Scientist: The target is an archaeal phage tail assembly protein, possibly just one domain: MPLKLQGVLSDKITINDYTFEVKGLSRLKAYEYLKKVQEMKLQSEDKVNVDTVCELENWLVDQAISDEKGRQLVKDLPRNEFDQVINLIFKLSGLELTPESKNS

The starting minibinder is: SSEAERERRRQQREFRILQEWYRENKEKIDKFAEKHKKEFPELASFLKALEKMDPNDPEFGVLLRQMSALFNIAAGHPEFAELFRSLLKKLQ

Predicted starting complex, target first:
Amino acid sequence: MPLKLQGVLSDKITINDYTFEVKGLSRLKAYEYLKKVQEMKLQSEDKVNVDTVCELENWLVDQAISDEKGRQLVKDLPRNEFDQVINLIFKLSGLELTPESKNS
Amino acid sequence: SSEAERERRRQQREFRILQEWYRENKEKIDKFAEKHKKEFPELASFLKALEKMDPNDPEFGVLLRQMSALFNIAAGHPEFAELFRSLLKKLQ
């Protein structure tokens, strides 16, 4: 009996009446994300480097959203809304810490 | 944006739980980080930042996200898997 699998999860979001797809990271892309996190250096003893974080977040958007207009709309969002998109990417990727019961 | 505020408070709670869990298991987690330094060269630095960061710091969400990814992958190691399961239990 062949194993049936769904593949990466996806969802749709709407910004300014424009709707597009957001996909979770594959296992290989999630490992690539981790490698980038490991390469990131804290520029101060107690703080994350903001420029490096921005590059990583933009990389996540580029992996998760194939729609060029969608990527640009997300990158131009204010911080709190941008964070909601990043949180969605993490949820779809299975990278959240929260147990499954908190998904609803 | 009450939905965004609820999510921020949820993540802030998660961040505090993560800090408490680290403090409770500091010796074991630090030993894991040193043992696997070649695979996770910056893990010790992230753990220092986790321990020191104020949960009200506007950058806590960034650190939480990065630590979440690190821990999910590190949990592939049996010696860390038990520690990770204890964290997930605290997050319930």

Colleague: All structures and binding outcomes here are computed predictions, not measurements.

Scientist: How does p.Arg10His/p.Glu59Leu/p.Ser68Glu in the binder affect predicted recognition? Arg10 pairs with target Glu96, Glu59 grazes target Val48, and Ser68 hydrogen-bonds to the target's Leu95 backbone beside Leu97.

Colleague: Predicted recognition suffers, so the starting design remains the parent. No reliable binding arrangement emerges. Losing the salt bridge or crowding a charge against the target's leucines could be responsible.

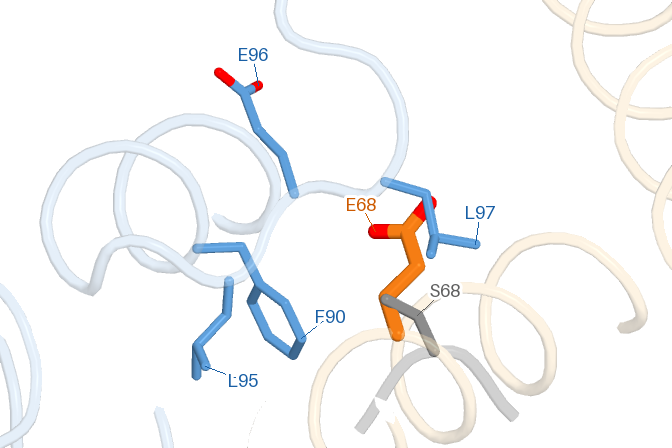
Binder p.Ser68Glu is shown with the old side chain gray, the new one orange, and target Leu95, Glu96 and Leu97 blue. Throughout, dashed lines are the polar contacts of just the one model drawn; some don't hold up in repeat predictions, and the text doesn't count them.

Scientist: Would p.Glu7Lys/p.Lys52Pro be expected to mature affinity? Glu7 brushes target Asn87, and Lys52 forms a salt bridge with target Asp46.

Colleague: No, predicted affinity stays about flat, and the parent stays. Lys7 skims target Asn80 and Asp83, while Pro52 makes no lasting contact. New packing around target Phe90 and Leu95 may offset the lost bridge.

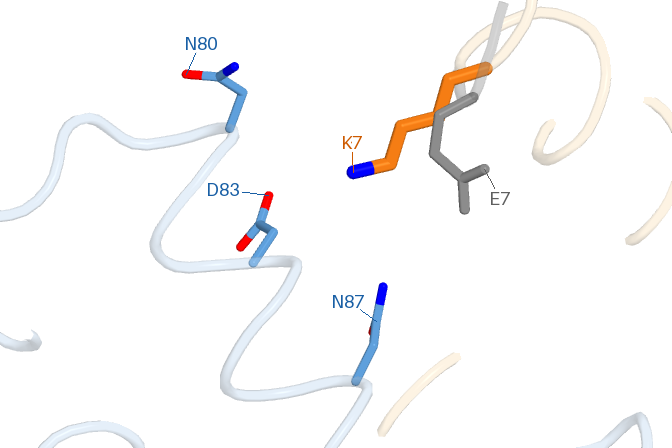
Binder p.Glu7Lys appears with target Asn80, Asp83 and Asn87, the parent overlaid on the mutant's pose.

Scientist: Is p.Glu3Ser/p.Glu42Met/p.Phe46Gln/p.Glu59Leu predicted to gain or lose affinity? Glu3 has no steady partner, Glu42 and Phe46 in helix 2 meet target Gln38 and Val37 respectively, and loop residue Glu59 grazes target Val48.

Colleague: It is predicted to gain, and becomes the parent. Met42 lies against target Gln38 and Lys41, Gln46 against target Gln43, and Leu59 against target Arg79. Ser3 stays free. Greasy side chains may suit those long target side chains better than glutamates do, though no swap is isolated.

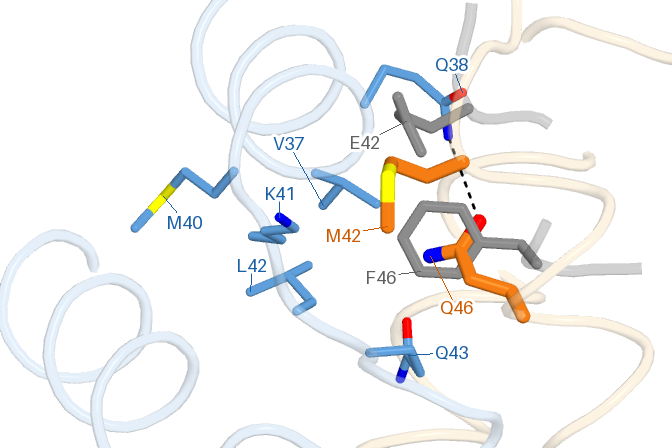
Binder p.Glu42Met/p.Phe46Gln appears with target Val37, Gln38, Lys41 and Gln43.

Scientist: Suppose I claim p.Glu14Gln/p.Pro41Arg/p.Leu63Phe/p.Ile73Val improves predicted binding. Glu14 hydrogen-bonds to target Thr98, Pro41 and Leu63 graze target Gln38 and Gln43, and Ile73 rests on target Leu34.

Colleague: I disagree; modelled binding is worse, so the parent stands. Gln14 loses the hydrogen bond, Arg41 only brushes the target, Phe63 has no steady contact, and Val73 retains target Leu34. Binder Gln66 also loses its bond to target Gln43, so lost polar contacts may contribute.

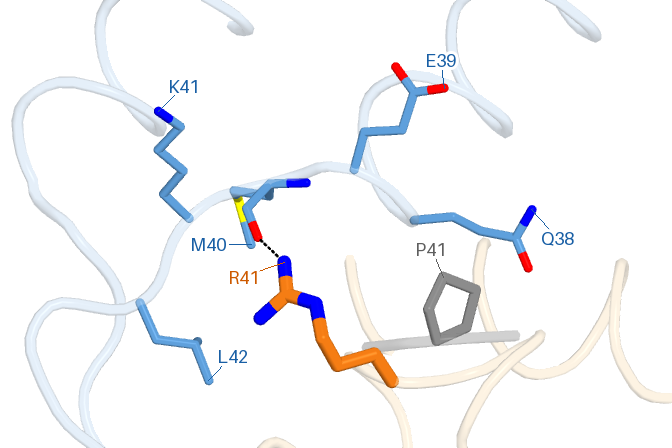
Binder p.Pro41Arg appears with target Gln38, Glu39 and Met40.

Scientist: Would p.Glu14Arg/p.Leu59Ile give a stronger or weaker predicted binder? Glu14 bonds to target Thr98, and Leu59 leans on target Arg79.

Colleague: Neither; the prediction is comparable, and the parent is kept. Arg14 hydrogen-bonds to the target's Leu97 backbone and Ile59 meets target Val48, perhaps balancing hydrogen bonds lost elsewhere.

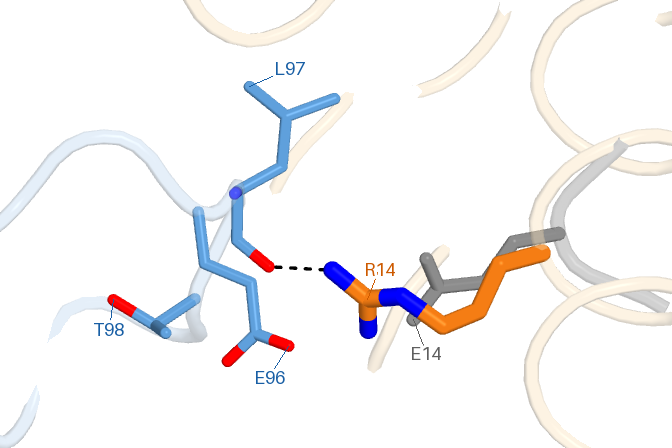
Binder p.Glu14Arg appears with target Glu96, Leu97 and Thr98.

Scientist: What does p.Lys52Tyr/p.Leu91Tyr do to modelled recognition? Lys52 pairs with target Asp46, and Leu91 in helix 4 covers target Leu97 and Thr98.

Colleague: Predicted recognition suffers badly, and neither swap is kept. With no dependable pose, I can only infer that tyrosine is too bulky beside target Leu97, or is a poor substitute for the paired lysine.

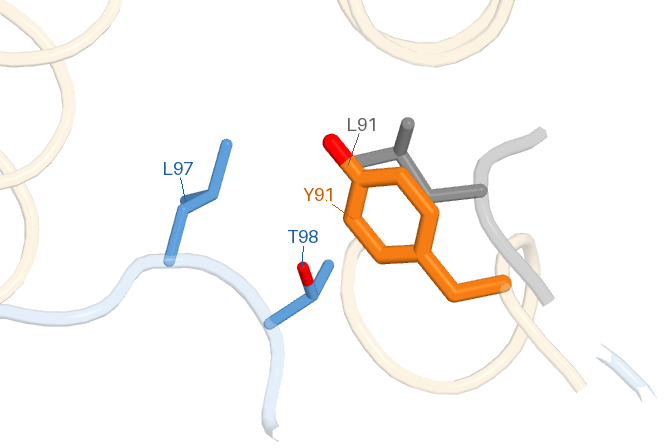
Binder p.Leu91Tyr appears with target Leu97 and Thr98.

Scientist: Is p.Lys48Leu/p.Val62Arg predicted to mature affinity? Lys48 lies against target Asp46, and Val62 in helix 3 against target Val53.

Colleague: No, it erodes predicted affinity and is dropped. Leu48 disengages, and binder Lys52 loses its bridge to target Asp46. Arg62 keeps target Val53 and pairs with target Glu57, but approaches target Arg79, whose like charge may cancel the benefit.

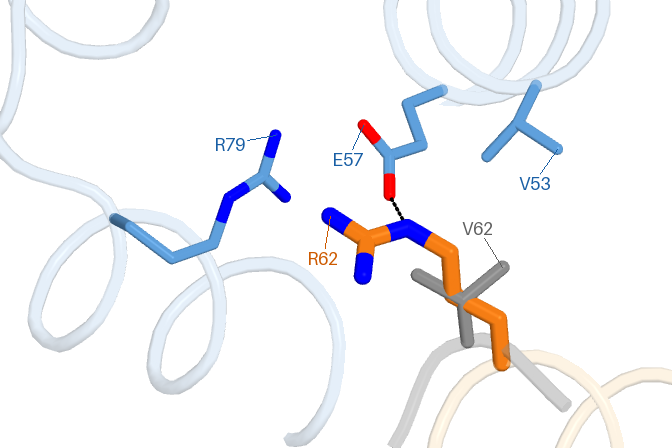
Binder p.Val62Arg appears with target Val53, Glu57 and Arg79.

Scientist: Should I expect p.Glu7Asp/p.Ala49Pro/p.Ser68Ala/p.Ala69Pro to gain or lose affinity? Glu7 and Ser68 hydrogen-bond to target Asn87 and Leu95 respectively, Ala49 skims target Gln43 and Asp46, and Ala69 sits on target Tyr33.

Colleague: A large loss is predicted, leaving the parent unchanged. No convincing complex forms. Prolines may distort helices 2 and 3, and Ala68 lacks serine's hydrogen-bonding hydroxyl.

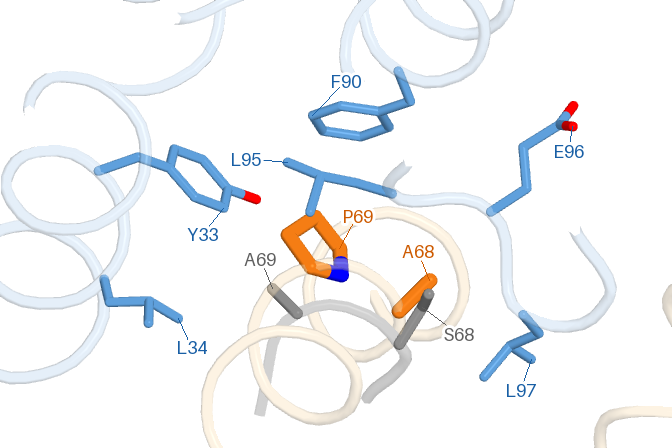
Binder p.Ser68Ala/p.Ala69Pro appears with target Tyr33, Leu95 and Leu97.

Scientist: Agree or disagree: p.Gln46Ile/p.Ala49Ile/p.Gly61Pro/p.Gln66Leu is a better predicted binder. Gln46 and Gln66 contact target Gln43, the latter also target Leu42. Ala49 hardly reaches the target, and Gly61 has no steady partner.

Colleague: Agree, it is predicted to bind better and becomes the parent. Ile46 grazes target Met40 and Leu42, Ile49 fits against the target's Asp46 to Val48 loop, Pro61 meets target Asp83, and Leu66 covers target Val37 and Met40. Together they probably match this largely nonpolar surface better.

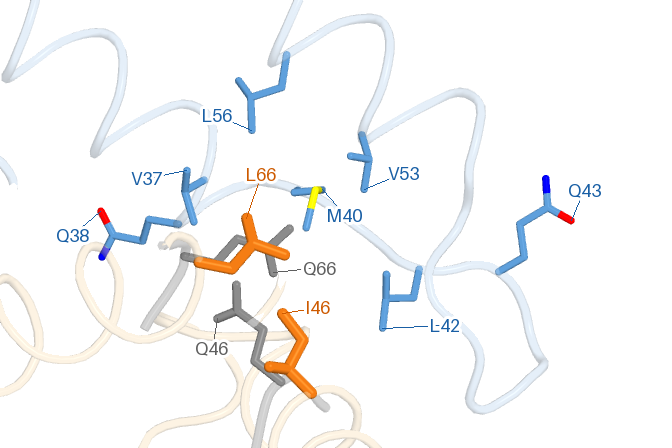
Binder p.Gln46Ile/p.Gln66Leu appears with target Val37, Met40, Leu42 and Gln43.

Scientist: With p.Pro58Glu/p.Leu70Arg, is modelled binding stronger or weaker? Loop residue Pro58 brushes target Arg79 and Asp83, and Leu70 rests on target Val37.

Colleague: Much weaker in the prediction, so the parent stays. The binder's placement is uncertain. I suspect the charge facing nonpolar target Val37, though this pair alone cannot establish that.

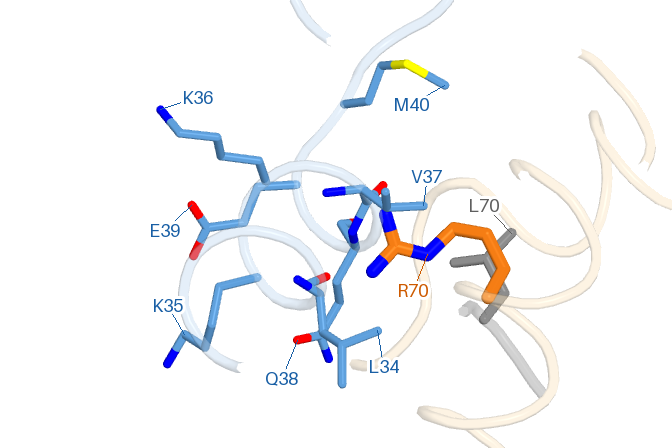
Binder p.Leu70Arg, overlaid on the parent's pose, appears with target Leu34, Val37 and Gln38.

Scientist: How does predicted recognition respond to p.Arg10Gly/p.Ser45Gly/p.Leu64Arg/p.Leu66Lys? Arg10 is now unpaired, Ser45 skims target Leu42 and Asp46, Leu64 grazes target Leu97, and Leu66 covers target Val37 and Met40.

Colleague: Predicted recognition falls sharply, and the mutant is set aside. There are no trustworthy contacts to read. Charges may be costly beside these hydrophobic patches, and glycines may loosen the helices.

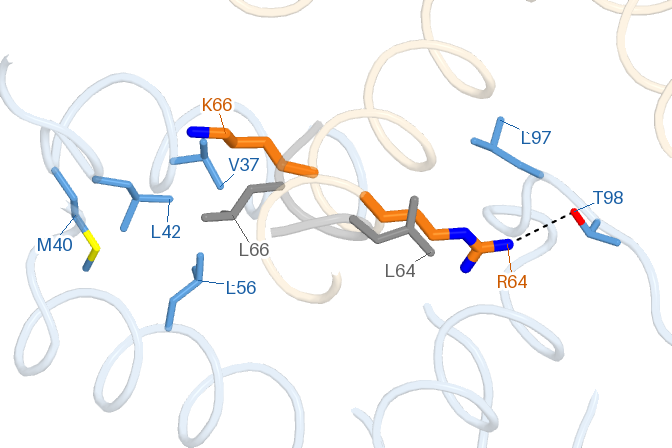
Binder p.Leu64Arg/p.Leu66Lys appears with target Val37, Met40 and Leu97.

Scientist: Would p.Gln11Asp/p.Val62Lys/p.Arg65Met/p.Leu70Phe mature computed affinity? Gln11 bonds to target Asn87, while Val62 and Leu70 touch target Val53 and Val37. Arg65 bridges target Glu57 and Asp83, bonds to target Asn87, and lies along target Ile86 and Phe90.

Colleague: No, computed affinity erodes severely, and the parent holds. No reliable pose remains. Methionine cannot reproduce arginine's salt bridges, a plausible cause, but the other swaps may share the blame.

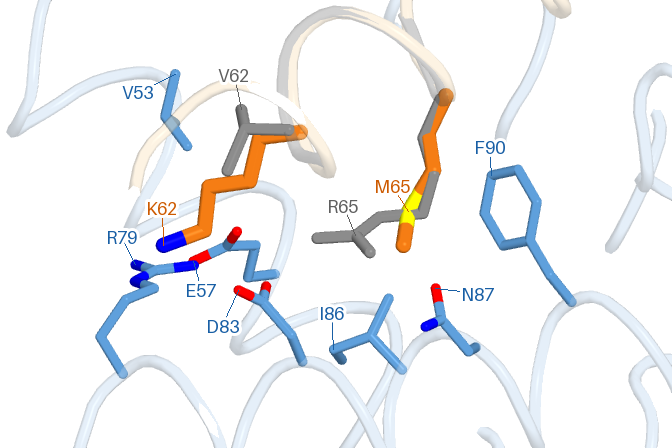
Binder p.Val62Lys/p.Arg65Met, overlaid on the parent's pose, appears with target Val53, Glu57, Arg79 and Asp83.

Scientist: Do you expect an affinity gain or loss from p.Pro58Glu/p.Val62Ser/p.Leu88Gln? Pro58 brushes target Arg79 and Asp83, Val62 meets target Val53, and Leu88 grazes target Leu97.

Colleague: A gain is predicted, making this the parent. Ser62 hydrogen-bonds to target Glu57 and Arg79, suggesting a small neutral hydroxyl suits that mixed-charge site. Gln88 bonds to the target's Leu97 backbone and rests on its Thr98. Glu58 only skims target Arg79, but its presence here points to p.Leu70Arg as the earlier problem.

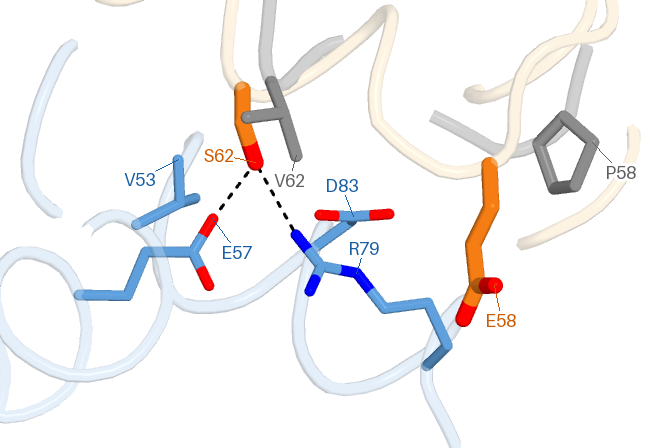
Binder p.Pro58Glu/p.Val62Ser appears with target Val53, Glu57 and Arg79.

Scientist: Would you agree that p.Glu58Phe/p.Phe84Trp/p.Leu87Ala improves modelled binding? Glu58 skims target Arg79, while Phe84 presses on target Leu97 and Leu87 just reaches it.

Colleague: I disagree; predicted binding is about equal, so the parent remains. Phe58 lies against target Arg79, Trp84 keeps target Leu97, and Ala87 loses touch. Either aromatic ring may serve at binder position 84.

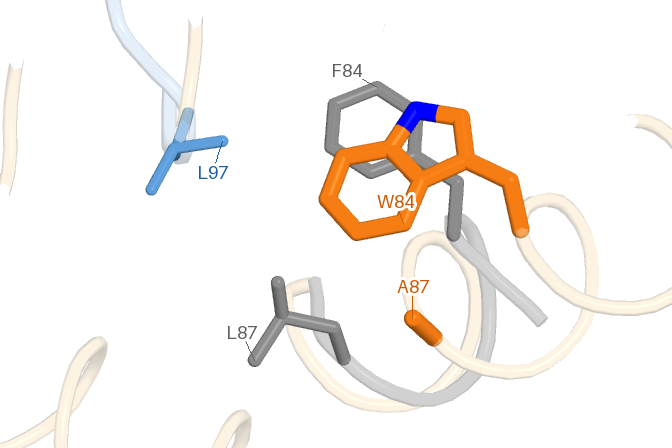
Binder p.Phe84Trp/p.Leu87Ala appears with target Leu97.

Scientist: Would you call p.Glu7Asn/p.Ile73Ala a stronger or weaker predicted binder? Glu7 touches target Gln84 and bonds to target Asn87, and Ile73 contacts target Tyr31 and Leu34.

Colleague: Far stronger in the prediction, and it becomes the parent. Asn7 hydrogen-bonds to target Gln84, Ala73 retains target Leu34, and contacts develop at target Gln38, Met40 and Asp46. Less bulk may let the binder settle closer, or removing the charge may help; their shares are unresolved.

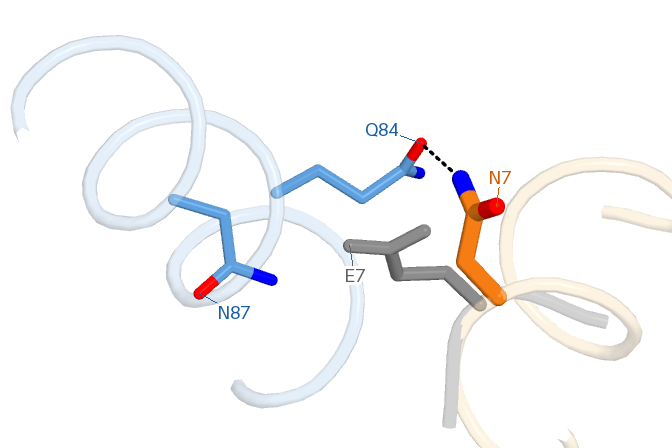
Binder p.Glu7Asn appears with target Gln84 and Asn87.

Scientist: What happens to computed recognition with p.Ile49Tyr/p.Ala73Val? Ile49 nestles against target Leu42, Asp46, Lys47 and Val48, and Ala73 against target Leu34.

Colleague: Predicted recognition suffers greatly, so both swaps are discarded. Tyr49 hydrogen-bonds to the target backbone at Asp46 and Val48 but loses packing on target Leu42 and Lys47. Val73 keeps target Leu34, while binder Pro41 and Met42 release target Gln38. Extra bulk at either site may disturb the fit.

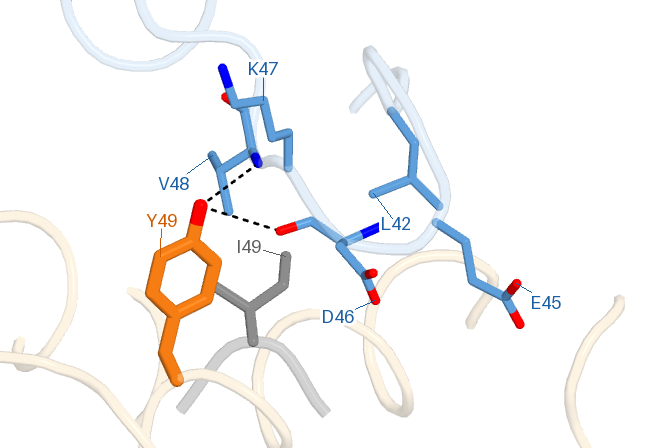
Binder p.Ile49Tyr appears with target Leu42, Asp46, Lys47 and Val48.

Scientist: Does p.Ser45Leu/p.Ile46Asp count as affinity-maturing in the predictions? Ser45 brushes target Leu42 and Glu45, and Ile46 now rests on target Met40.

Colleague: No, predicted affinity drops steeply, and the parent is retained. The binder finds no clear position. Aspartate probably suits the target's methionine poorly, and Leu45 may crowd the target loop.

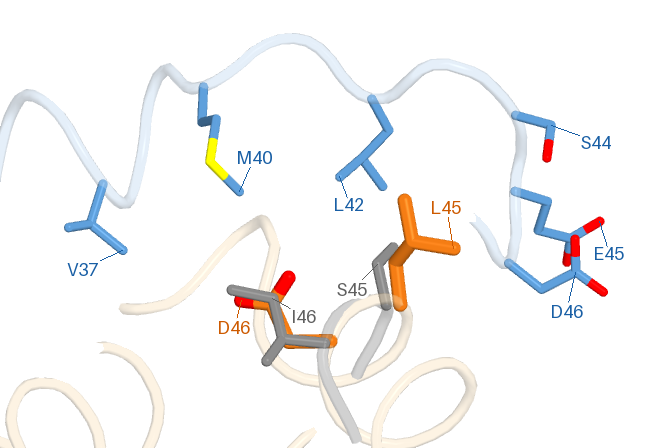
Binder p.Ser45Leu/p.Ile46Asp, overlaid on the parent's pose, appears with target Met40, Leu42 and Glu45.

Scientist: Is p.Phe40Tyr/p.Lys48Asn/p.Ile49Lys/p.Ala69Trp expected to gain or lose affinity? Phe40 grazes target Gln38, Lys48 pairs with target Glu45, Ile49 fits the target loop around Val48, and Ala69 sits on target Tyr33.

Colleague: A heavy loss is expected, so nothing carries forward. Without a credible pose, the suspects are the removed salt bridge, a charge replacing nonpolar packing, and tryptophan crowding target Tyr33.

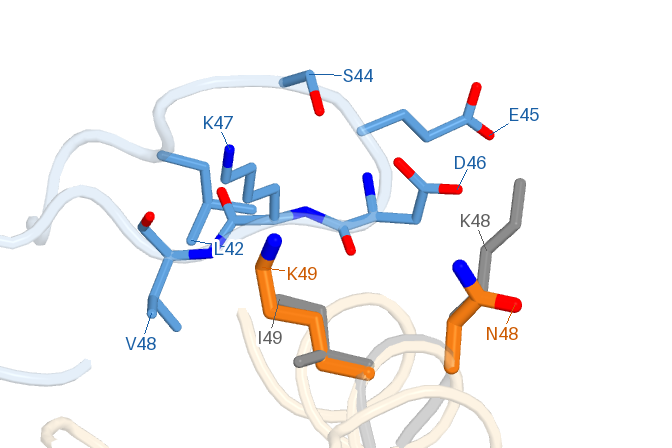
Binder p.Lys48Asn/p.Ile49Lys, overlaid on the parent's pose, appears with target Glu45, Asp46 and Val48.

Scientist: Which design is best overall?

Colleague: The parent that acquires p.Glu7Asn/p.Ile73Ala, which is predicted to bind far better than the start, with a confidently modelled interface. It also carries Ser3, Met42, Ile46, Ile49, Glu58, Leu59, Pro61, Ser62, Leu66 and Gln88.

Its sequence is: SSSAERNRRRQQREFRILQEWYRENKEKIDKFAEKHKKEFPMLASILKILEKMDPNDELFPSLLRLMSALFNAAAGHPEFAELFRSLQKKLQ

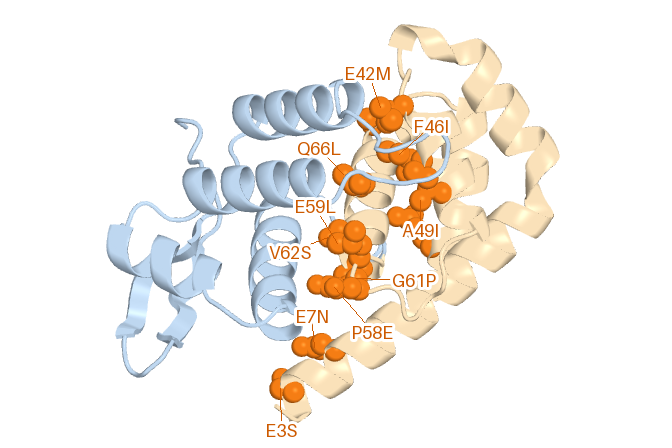
The final complex shows the target pale blue, the binder pale orange, and side chains differing from the start as orange spheres.

Scientist: What does this target want from a binder?

Colleague: The swaps come in groups, so individual preferences are inferences. The predictions favor nonpolar binder residues at 42, 46, 49, 66 and 70 against target Val37, Met40, Leu42 and Val48, with small alanines at binder positions 69 and 73 facing target Tyr33 and Leu34.

They also favor well-placed polar groups: binder Arg65 between target Glu57 and Asp83, binder Ser62 between target Glu57 and Arg79, binder Lys48 beside target Glu45, and binder Asn7 and Gln11 at target Gln84 and Asn87. Around target Leu97, binder Phe71, Phe84 and Leu91 supply packing, while binder Ser68, Asn72 and Gln88 hydrogen-bond to that loop's backbone.

The predictions argue against charges at binder positions 46, 49, 66 and 70, long positive side chains at 62, extra bulk at 69, 73 and 91, and prolines at 49 and 69.